# Shaping a minibinder against RecX

The starting design is an 86-residue minibinder with three helices and a long acidic tail. Its target is the regulatory protein RecX from Taylorella, possibly a single domain of it. Every structure and every effect on binding described here is computed rather than measured.

Target sequence: MEVNLKHKAISLLSRREHSAFELTSKLSRYTDNQDEIEETISYLQKVDLQSDLRFLEFFIRTHASKWGKSKIKQALKEHKLSEDILTNFDRYFDIDEYELAKSIWMSKFKGEKSSDIKTKSKQYRFLLSRGFTSEIIRKVID

Starting binder: QRELLEKILENLFKLLVKLEEKKDKNGSKYDPEVDSIKQAILKIYKIMFADDDEDEEDKKDDKKFFGGDSSDDEEEEEEEEEEEEE

This is the structural model for those sequences.
């Protein structure tokens, strides 16, 4: 095993789940030897210390209290998960998006409905930035 | 102490490999014993490297991943919008 590559990978995994792509990217900072990186990732997958499926569940759980479905899916694209992994998305994201957006809106704006255009625009932009559709946002604000 | 933890790690990895090979022969079933061994490995690793300085790049990656500077209450996009106003 090349110096500390396995140790670095396990240290990263001890802090949180990582996708294979993210872990590969981080290990590339320490070596140009792609065979060594692939061997390390393959070993960690063989012993199930790294799992893209567990990463998917972790990622969704981490962000689903704050982000709508479309934002989570967009952010997941950086991790280049396989199609068979991604088909599990709806298993882990089973939240009613209207109720989520309403909960976030209540927390941020204390349930203040307003006819003021500037206030509505700020609330709309906030929820839009969290990945909710215009349809859902209008139902929450109006 | 570190030497003892390293020996324990070696033995845990040997055991984990053997158990994962049996799992492959019997199909993919959750095994609480295997999960416990994995959790022990991760805990020992945290102990052995708890006081090591983390790579500054790793700190930036975690900050980006969780969407906050130092608080899980703050949203990265919300902070960016306020910074643009300045």
């Amino acid at each position: 095993m090349e110096v500390n590559l396995k140790h670095k990978a396990i240290s990263l995994l001890s802090r949180r789940e990582h996708s294979a792509f993210e872990l590969t990217s981080k290990l590339s900072r320490y070596t140009d030897n792609q065979d060594e990186i692939e061997e390390t990732i393959s070993y960690l997958q063989k012993v199930d210390l790294q799992s893209d499926l567990r990463f998917l569940e972790f990622f969704i759980r981490t962000h689903a209290s704050k982000w709508g479905k479309s934002k989570i899916k967009q952010a997941l694209k950086e991790h280049k998960l396989s199609e068979d992994i991604l088909t599990n998305f709806d298993r882990y994201f089973d939240i009613d998006e209207y109720e989520l957006a309403k909960s976030i809106w209540m927390s941020k704006f204390k349930g203040e409905k307003s006819s003021d255009i500037k206030t509505k625009s700020k609330q709309y932009r906030f929820l839009l930035s969290r990945g909710f559709t215009s349809e859902i946002i209008r139902k929450v604000i109006d | 102490q570190r030497e003892l933890l390293e020996k324990i790690l070696e033995n845990l990895f040997k055991l984990l490999v053997k158990l994962e090979e049996k799992k492959d022969k019997n199909g993919s079933k959750y095994d609480p014993e295997v999960d416990s061994i994995k959790q022990a490995i991760l805990k020992i690793y945290k102990i052995m490297f708890a006081d090591d300085d983390e790579d500054e790049e790793d700190k930036k990656d975690d900050k980006k991943f969780f969407g906050g500077d130092s608080s899980d209450d703050e949203e990265e996009e919300e902070e960016e919008e306020e910074e643009e106003e300045e």

The binder's first two helices rest Phe13, Leu16, Leu42 and Tyr45 on a largely nonpolar surface that includes target Ile10, Val47 and Leu49. On its third helix, Asp58, Asp61 and Asp62 pair with basic target residues, while Phe65 and Phe66 lie against target Arg16 and Phe58. Each variant is compared with its parent, the best design up to that point.

## 1. What happens with tryptophan in place of Glu20 and glycine in place of Glu57?

Computed binding stays about level, so the parent is kept. Glu20 lies on target Val47, near the like charge of Asp48. Trp20 removes that pairing and hydrogen-bonds to the backbone of target Lys46, while position 57 only grazes target Arg29 either way. The pose shifts and contacts are lost elsewhere, which may offset any gain.

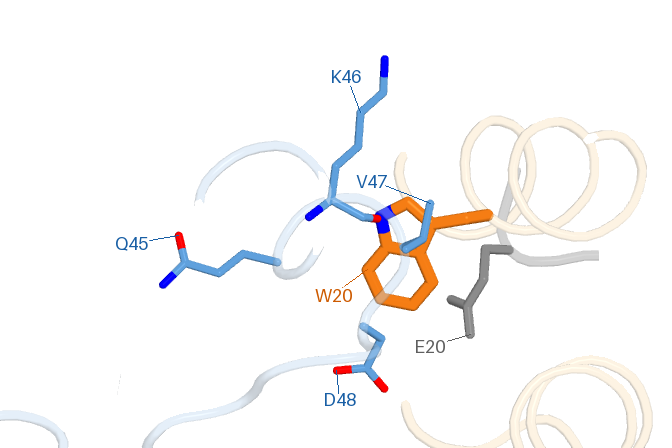
Tryptophan in place of Glu20 beside target Lys46, Val47 and Asp48, with the old side chain gray, the new one orange and target residues blue. These views use one predicted model apiece and draw its polar contacts as dashes; only those that persist from model to model count as bonds in the text.

## 2. How does tyrosine in place of Phe13 fare?

It is predicted to bind worse and is dropped. In the parent, Phe13 sits against target Lys6, Ile10, Tyr43 and Leu49, but the variant cannot be placed reliably. Tyrosine adds only a hydroxyl, so this greasy site probably lacks either room or a polar partner for it.

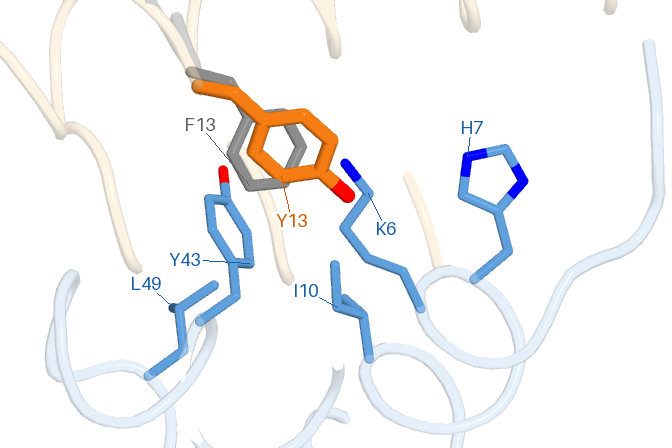
Tyrosine in place of Phe13, among target Lys6, Ile10, Tyr43 and Leu49.

## 3. What about leucine in place of Lys38 and tyrosine in place of Glu75?

The pair ranks worse, with no dependable model of the complex. Lys38 forms a salt bridge with target Asp48 and leans on Leu49, whereas Glu75 has no lasting partner. Losing the positive charge is a plausible cause, though the mutations are not separated.

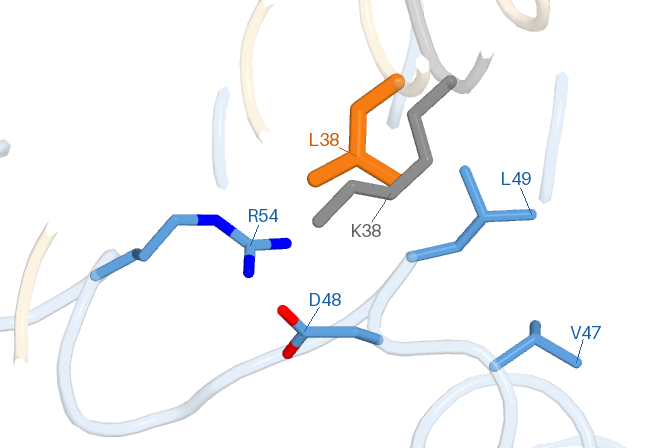
Leucine in place of Lys38, near target Asp48, Leu49 and Arg54.

## 4. What follows from threonine in place of Tyr45, glutamine in place of Asp58 and tryptophan in place of Glu81?

Computed binding goes down, and the placement becomes uncertain. The variant gives up a ring that covers target His7 and Ile10, along with a charge that pairs with target Lys8, Arg15 and Arg29. Either loss could matter. Glu81 has no regular contact to lose.

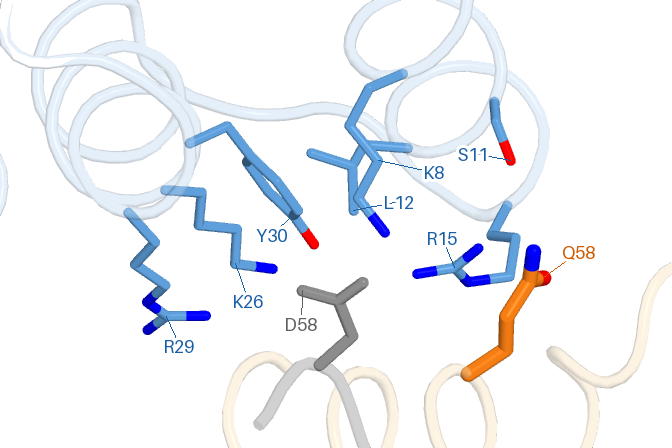
Glutamine in place of Asp58, laid onto the parent's pose near target Lys8, Arg15 and Arg29.

## 5. How do tyrosine in place of Leu16 and tyrosine in place of Lys38 work together?

They come out behind in the prediction, without a trustworthy pose. Leu16 normally rests on target Val47, close to the bridge between Lys38 and target Asp48. The bulky rings may crowd this patch, and position 38 again loses its charge. The starting design remains the parent.

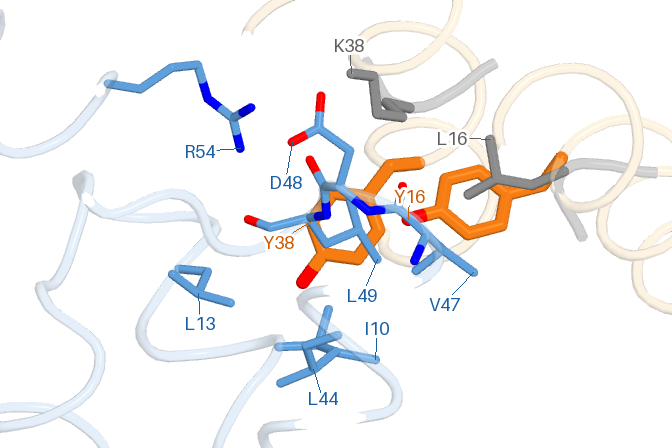
Tyrosines in place of Leu16 and Lys38, laid onto the parent's pose near target Val47, Asp48 and Leu49.

## 6. What comes of aspartate in place of Glu21, isoleucine in place of Glu54 and leucine in place of Glu75?

The ranking hardly moves, and none is kept. Ile54 settles against target Arg15, which Glu54 only brushes, but binder Asp58 loses its bridge to that arginine, perhaps an even trade. Asp21 just reaches target Lys46, and position 75 still has no steady partner.

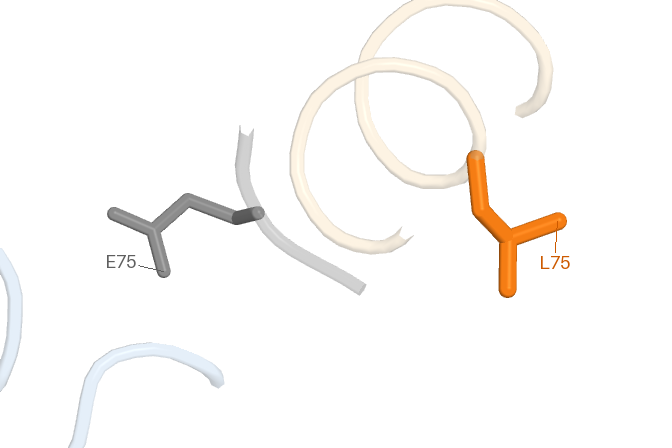
Leucine in place of Glu75, with the parent laid onto the new pose and no target residue close enough to draw.

## 7. What does aspartate in place of Glu81 do?

Predicted binding is essentially unchanged, and the parent stays. The mutation shortens a tail side chain while preserving its charge, and neither version holds on to the target.

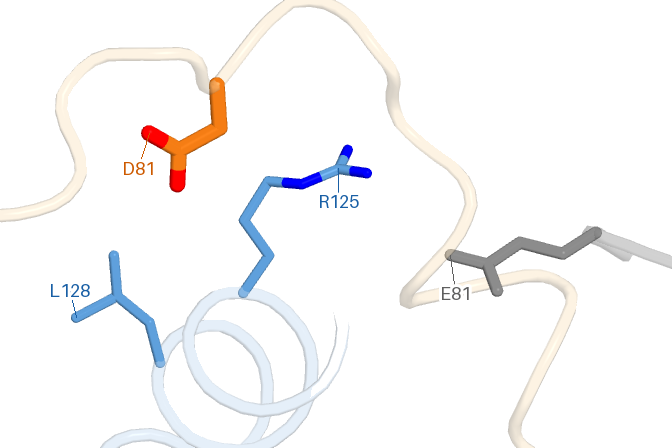
Aspartate in place of Glu81, with the parent laid onto the new pose, near target Arg125 and Leu128.

## 8. And phenylalanine in place of Glu57?

It ranks alongside the parent and is set aside. The ring lies against target Arg29, where glutamate makes only a glancing contact. Aromatic rings often suit arginine, but here binder Asp55 loses its hydrogen bond to target Tyr30 and binder Phe65 changes partners, possibly cancelling the benefit.

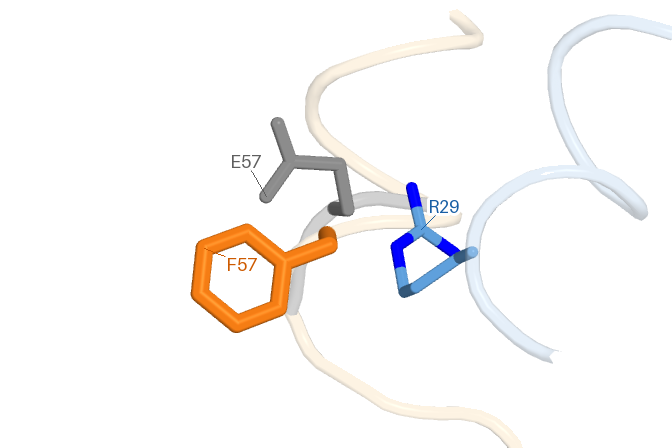
Phenylalanine in place of Glu57, beside target Arg29.

## 9. What is the effect of arginine in place of Lys38?

This variant is predicted to bind better and becomes the parent. Lysine bridges to target Asp48, whereas arginine in this model bridges to target Glu17 and lies along Leu49 and Arg54, despite the latter's like charge. Binder Tyr45 also gains a hydrogen bond to the backbone of target His7. Arginine's longer reach and flat tip probably help, and it keeps the charge that leucine and tyrosine lack.

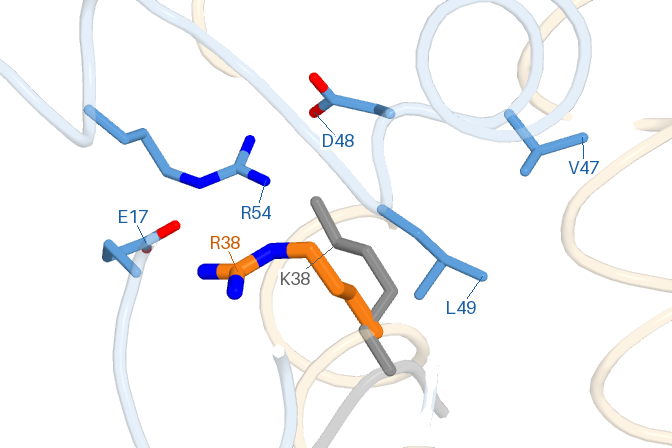
Arginine in place of Lys38, among target Glu17, Asp48, Leu49 and Arg54.

## 10. How about valine in place of Glu20 and tyrosine in place of Lys46?

Computed binding goes up, and both are carried forward. Val20 keeps the contact with target Val47 without putting a negative charge beside Asp48. Tyr46 covers target Ser14 and Arg15, which the parent's lysine only skims. Either could help, although removing Glu20's charge brought no net gain in the tryptophan variant.

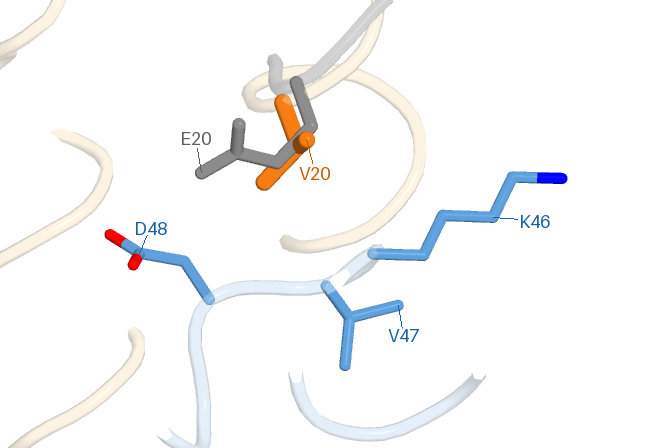
Valine in place of Glu20, near target Lys46, Val47 and Asp48.

## 11. What happens with valine in place of Ala50 and glutamate in place of Asp73?

The prediction is much the same, so neither is adopted. Ala50 brushes target Ser11 and Arg15, and the larger valine still only brushes Arg15. Position 73 has no consistent partner in either model.

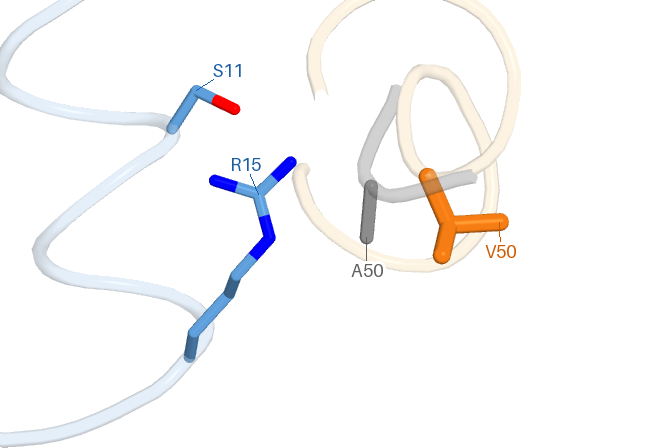
Valine in place of Ala50, near target Ser11 and Arg15.

## 12. What about glycine in place of Phe13, methionine in place of Ser71 and arginine in place of Glu78?

The variant ranks worse and is discarded. The pose shifts, and none of the new residues keeps a firm contact. Glycine strips away the ring on target Ile10 and Leu49, while the charge reversal ends Glu78's salt bridge with target Lys108. Ser71 gives up only a faint touch on target Arg130, so the other mutations are likelier causes.

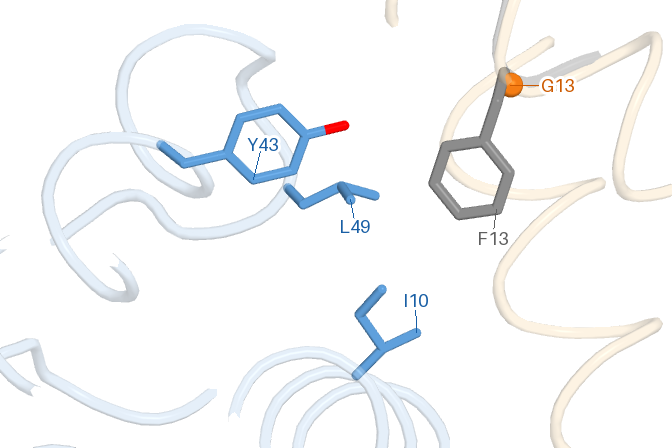
Glycine in place of Phe13, facing target Ile10, Tyr43 and Leu49.

## 13. How does lysine in place of Glu57 compare?

Computed binding holds roughly steady, leaving the parent in place. Lysine rests against target Arg29 but brings a like charge with it. With glycine and phenylalanine also making little difference, position 57 appears to be a tolerant edge of the interface.

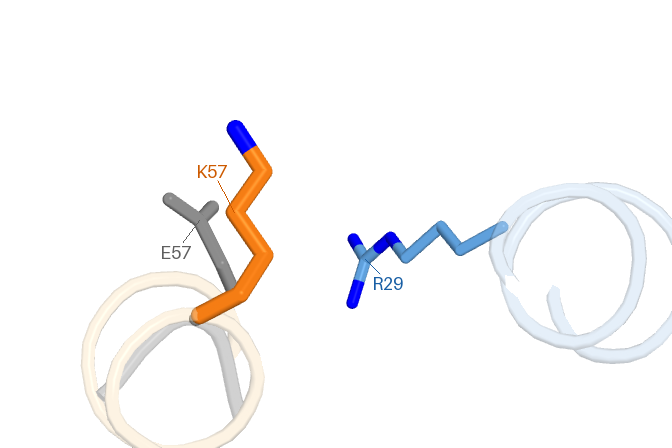
Lysine in place of Glu57, beside target Arg29.

## 14. What does histidine in place of Lys23 bring?

It comes out about even in the prediction and is not retained. Lys23 only just reaches target Asp48, and histidine makes no lasting contact, so there seems to be little at stake here.

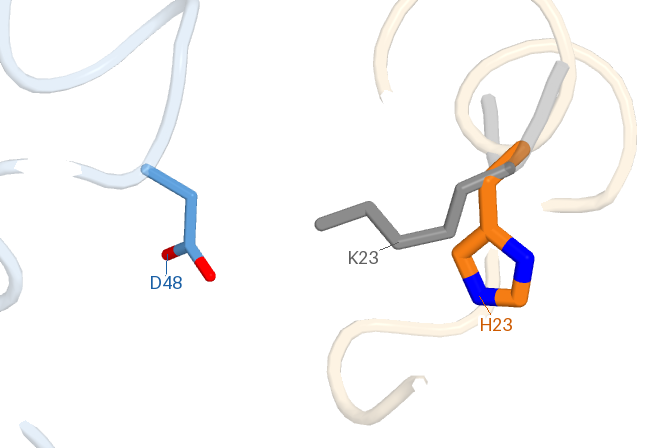
Histidine in place of Lys23, near target Asp48.

## 15. What follows from tyrosine in place of Asp53, isoleucine in place of Glu54 and threonine in place of Asp55?

Together they are predicted to bind better, and all three enter the parent. Tyr53 trades hydrogen bonds with target His7 and Ser11 for a broad contact across Val3, Asn4, His7 and Lys8, keeping its backbone bond to Lys8. Ile54 swaps a salt bridge with target Arg15 for packing against Ser11, Leu12 and Arg15. Thr55 loses the hydrogen bond to target Tyr30.

Covering more of this target helix may outweigh the lost polar bonds. No single mutation can be credited, and Ile54 also appeared in a variant that ranked level.

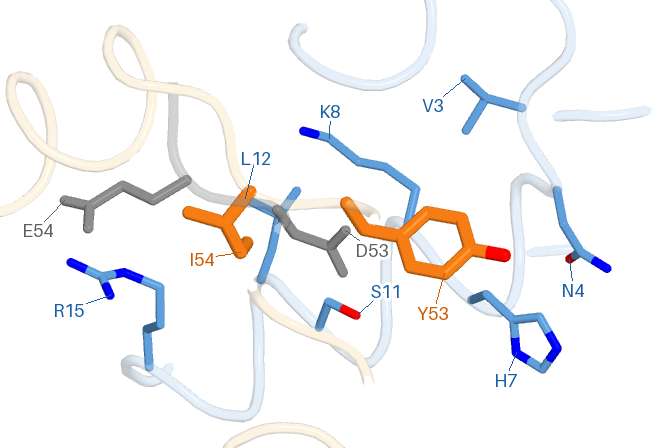
Tyrosine in place of Asp53 and isoleucine in place of Glu54, along target Asn4, His7, Lys8, Leu12 and Arg15.

## 16. How do glutamate in place of Asp61 and glycine in place of Asp69 fare?

They rank about the same as the parent, which stands. Asp61 bridges to target Arg16 and Lys26, and the longer glutamate to Lys26 and Arg29, suggesting that either acid suits this basic cluster. Gly69 loses only a marginal contact with target Lys66.

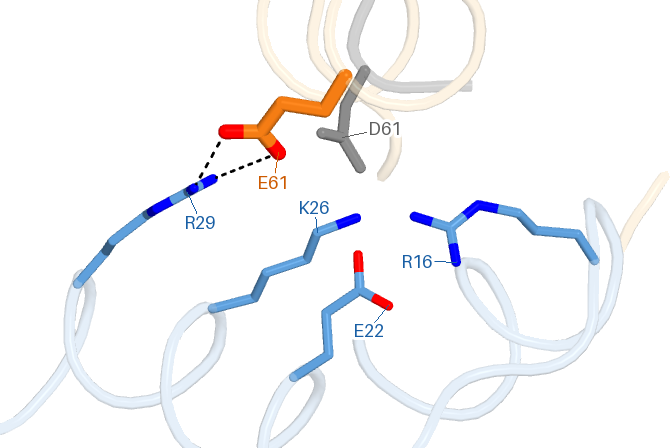
Glutamate in place of Asp61, among target Arg16, Glu22, Lys26 and Arg29.

## 17. What comes of glutamine in place of Tyr53, alanine in place of Asp58 and aspartate in place of Glu76?

Computed binding goes down, and the mutations are dropped. Gln53 merely grazes target Ser11, abandoning tyrosine's broad contact. Ala58 makes a backbone hydrogen bond to target Arg15 but cannot bridge to Lys8, and Asp76 no longer rests on target Phe126. Any of these losses could contribute.

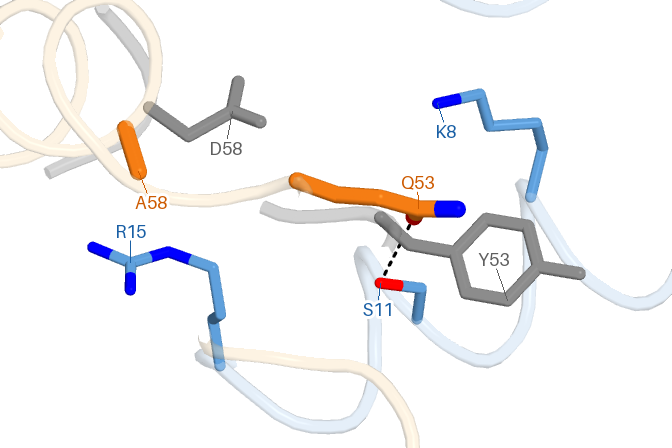
Glutamine in place of Tyr53 and alanine in place of Asp58, with the parent laid onto the new pose, near target Lys8, Ser11 and Arg15.

## What does RecX want from a binder?

The best design is variant 15, which carries Val20, Arg38, Tyr46, Tyr53, Ile54 and Thr55. It ranks far better than the start, and its interface is predicted with confidence.

Final binder: QRELLEKILENLFKLLVKLVEKKDKNGSKYDPEVDSIRQAILKIYYIMFADDYITEEDKKDDKKFFGGDSSDDEEEEEEEEEEEEE

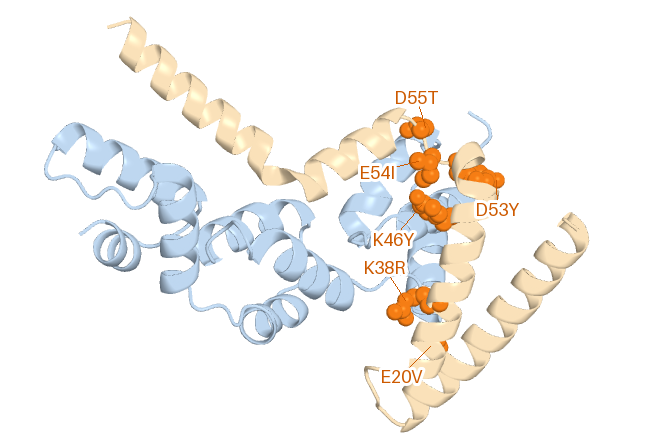
The final complex, with the target pale blue, the binder pale orange and side chains that differ from the start as orange spheres.

The predictions favor nonpolar side chains over target Ile10, Val47 and Leu49, supplied by binder Phe13, Leu16 and Val20. Beside them they favor arginine at binder position 38, which bridges to target Asp48 in the final model. Along the target helix from Val3 to Arg15, they favor aromatic and aliphatic cover from Tyr45, Tyr46, Tyr53 and Ile54, though these were only tested in combinations.

Acids at binder positions 58, 61 and 62 match target Lys8, Arg15, Arg16 and Lys26, and the acidic tail meets target Lys71, Lys122 and Arg130. Binder Phe65 and Phe66 cover the patch around target Phe58, but were never varied.

The clearest thing to avoid is tyrosine at binder position 13. Variants that remove that ring, or the charge at 38 or 58, also rank worse, always with other mutations present. The substitutions tried at 23, 50 and 57 leave predicted binding about where it was.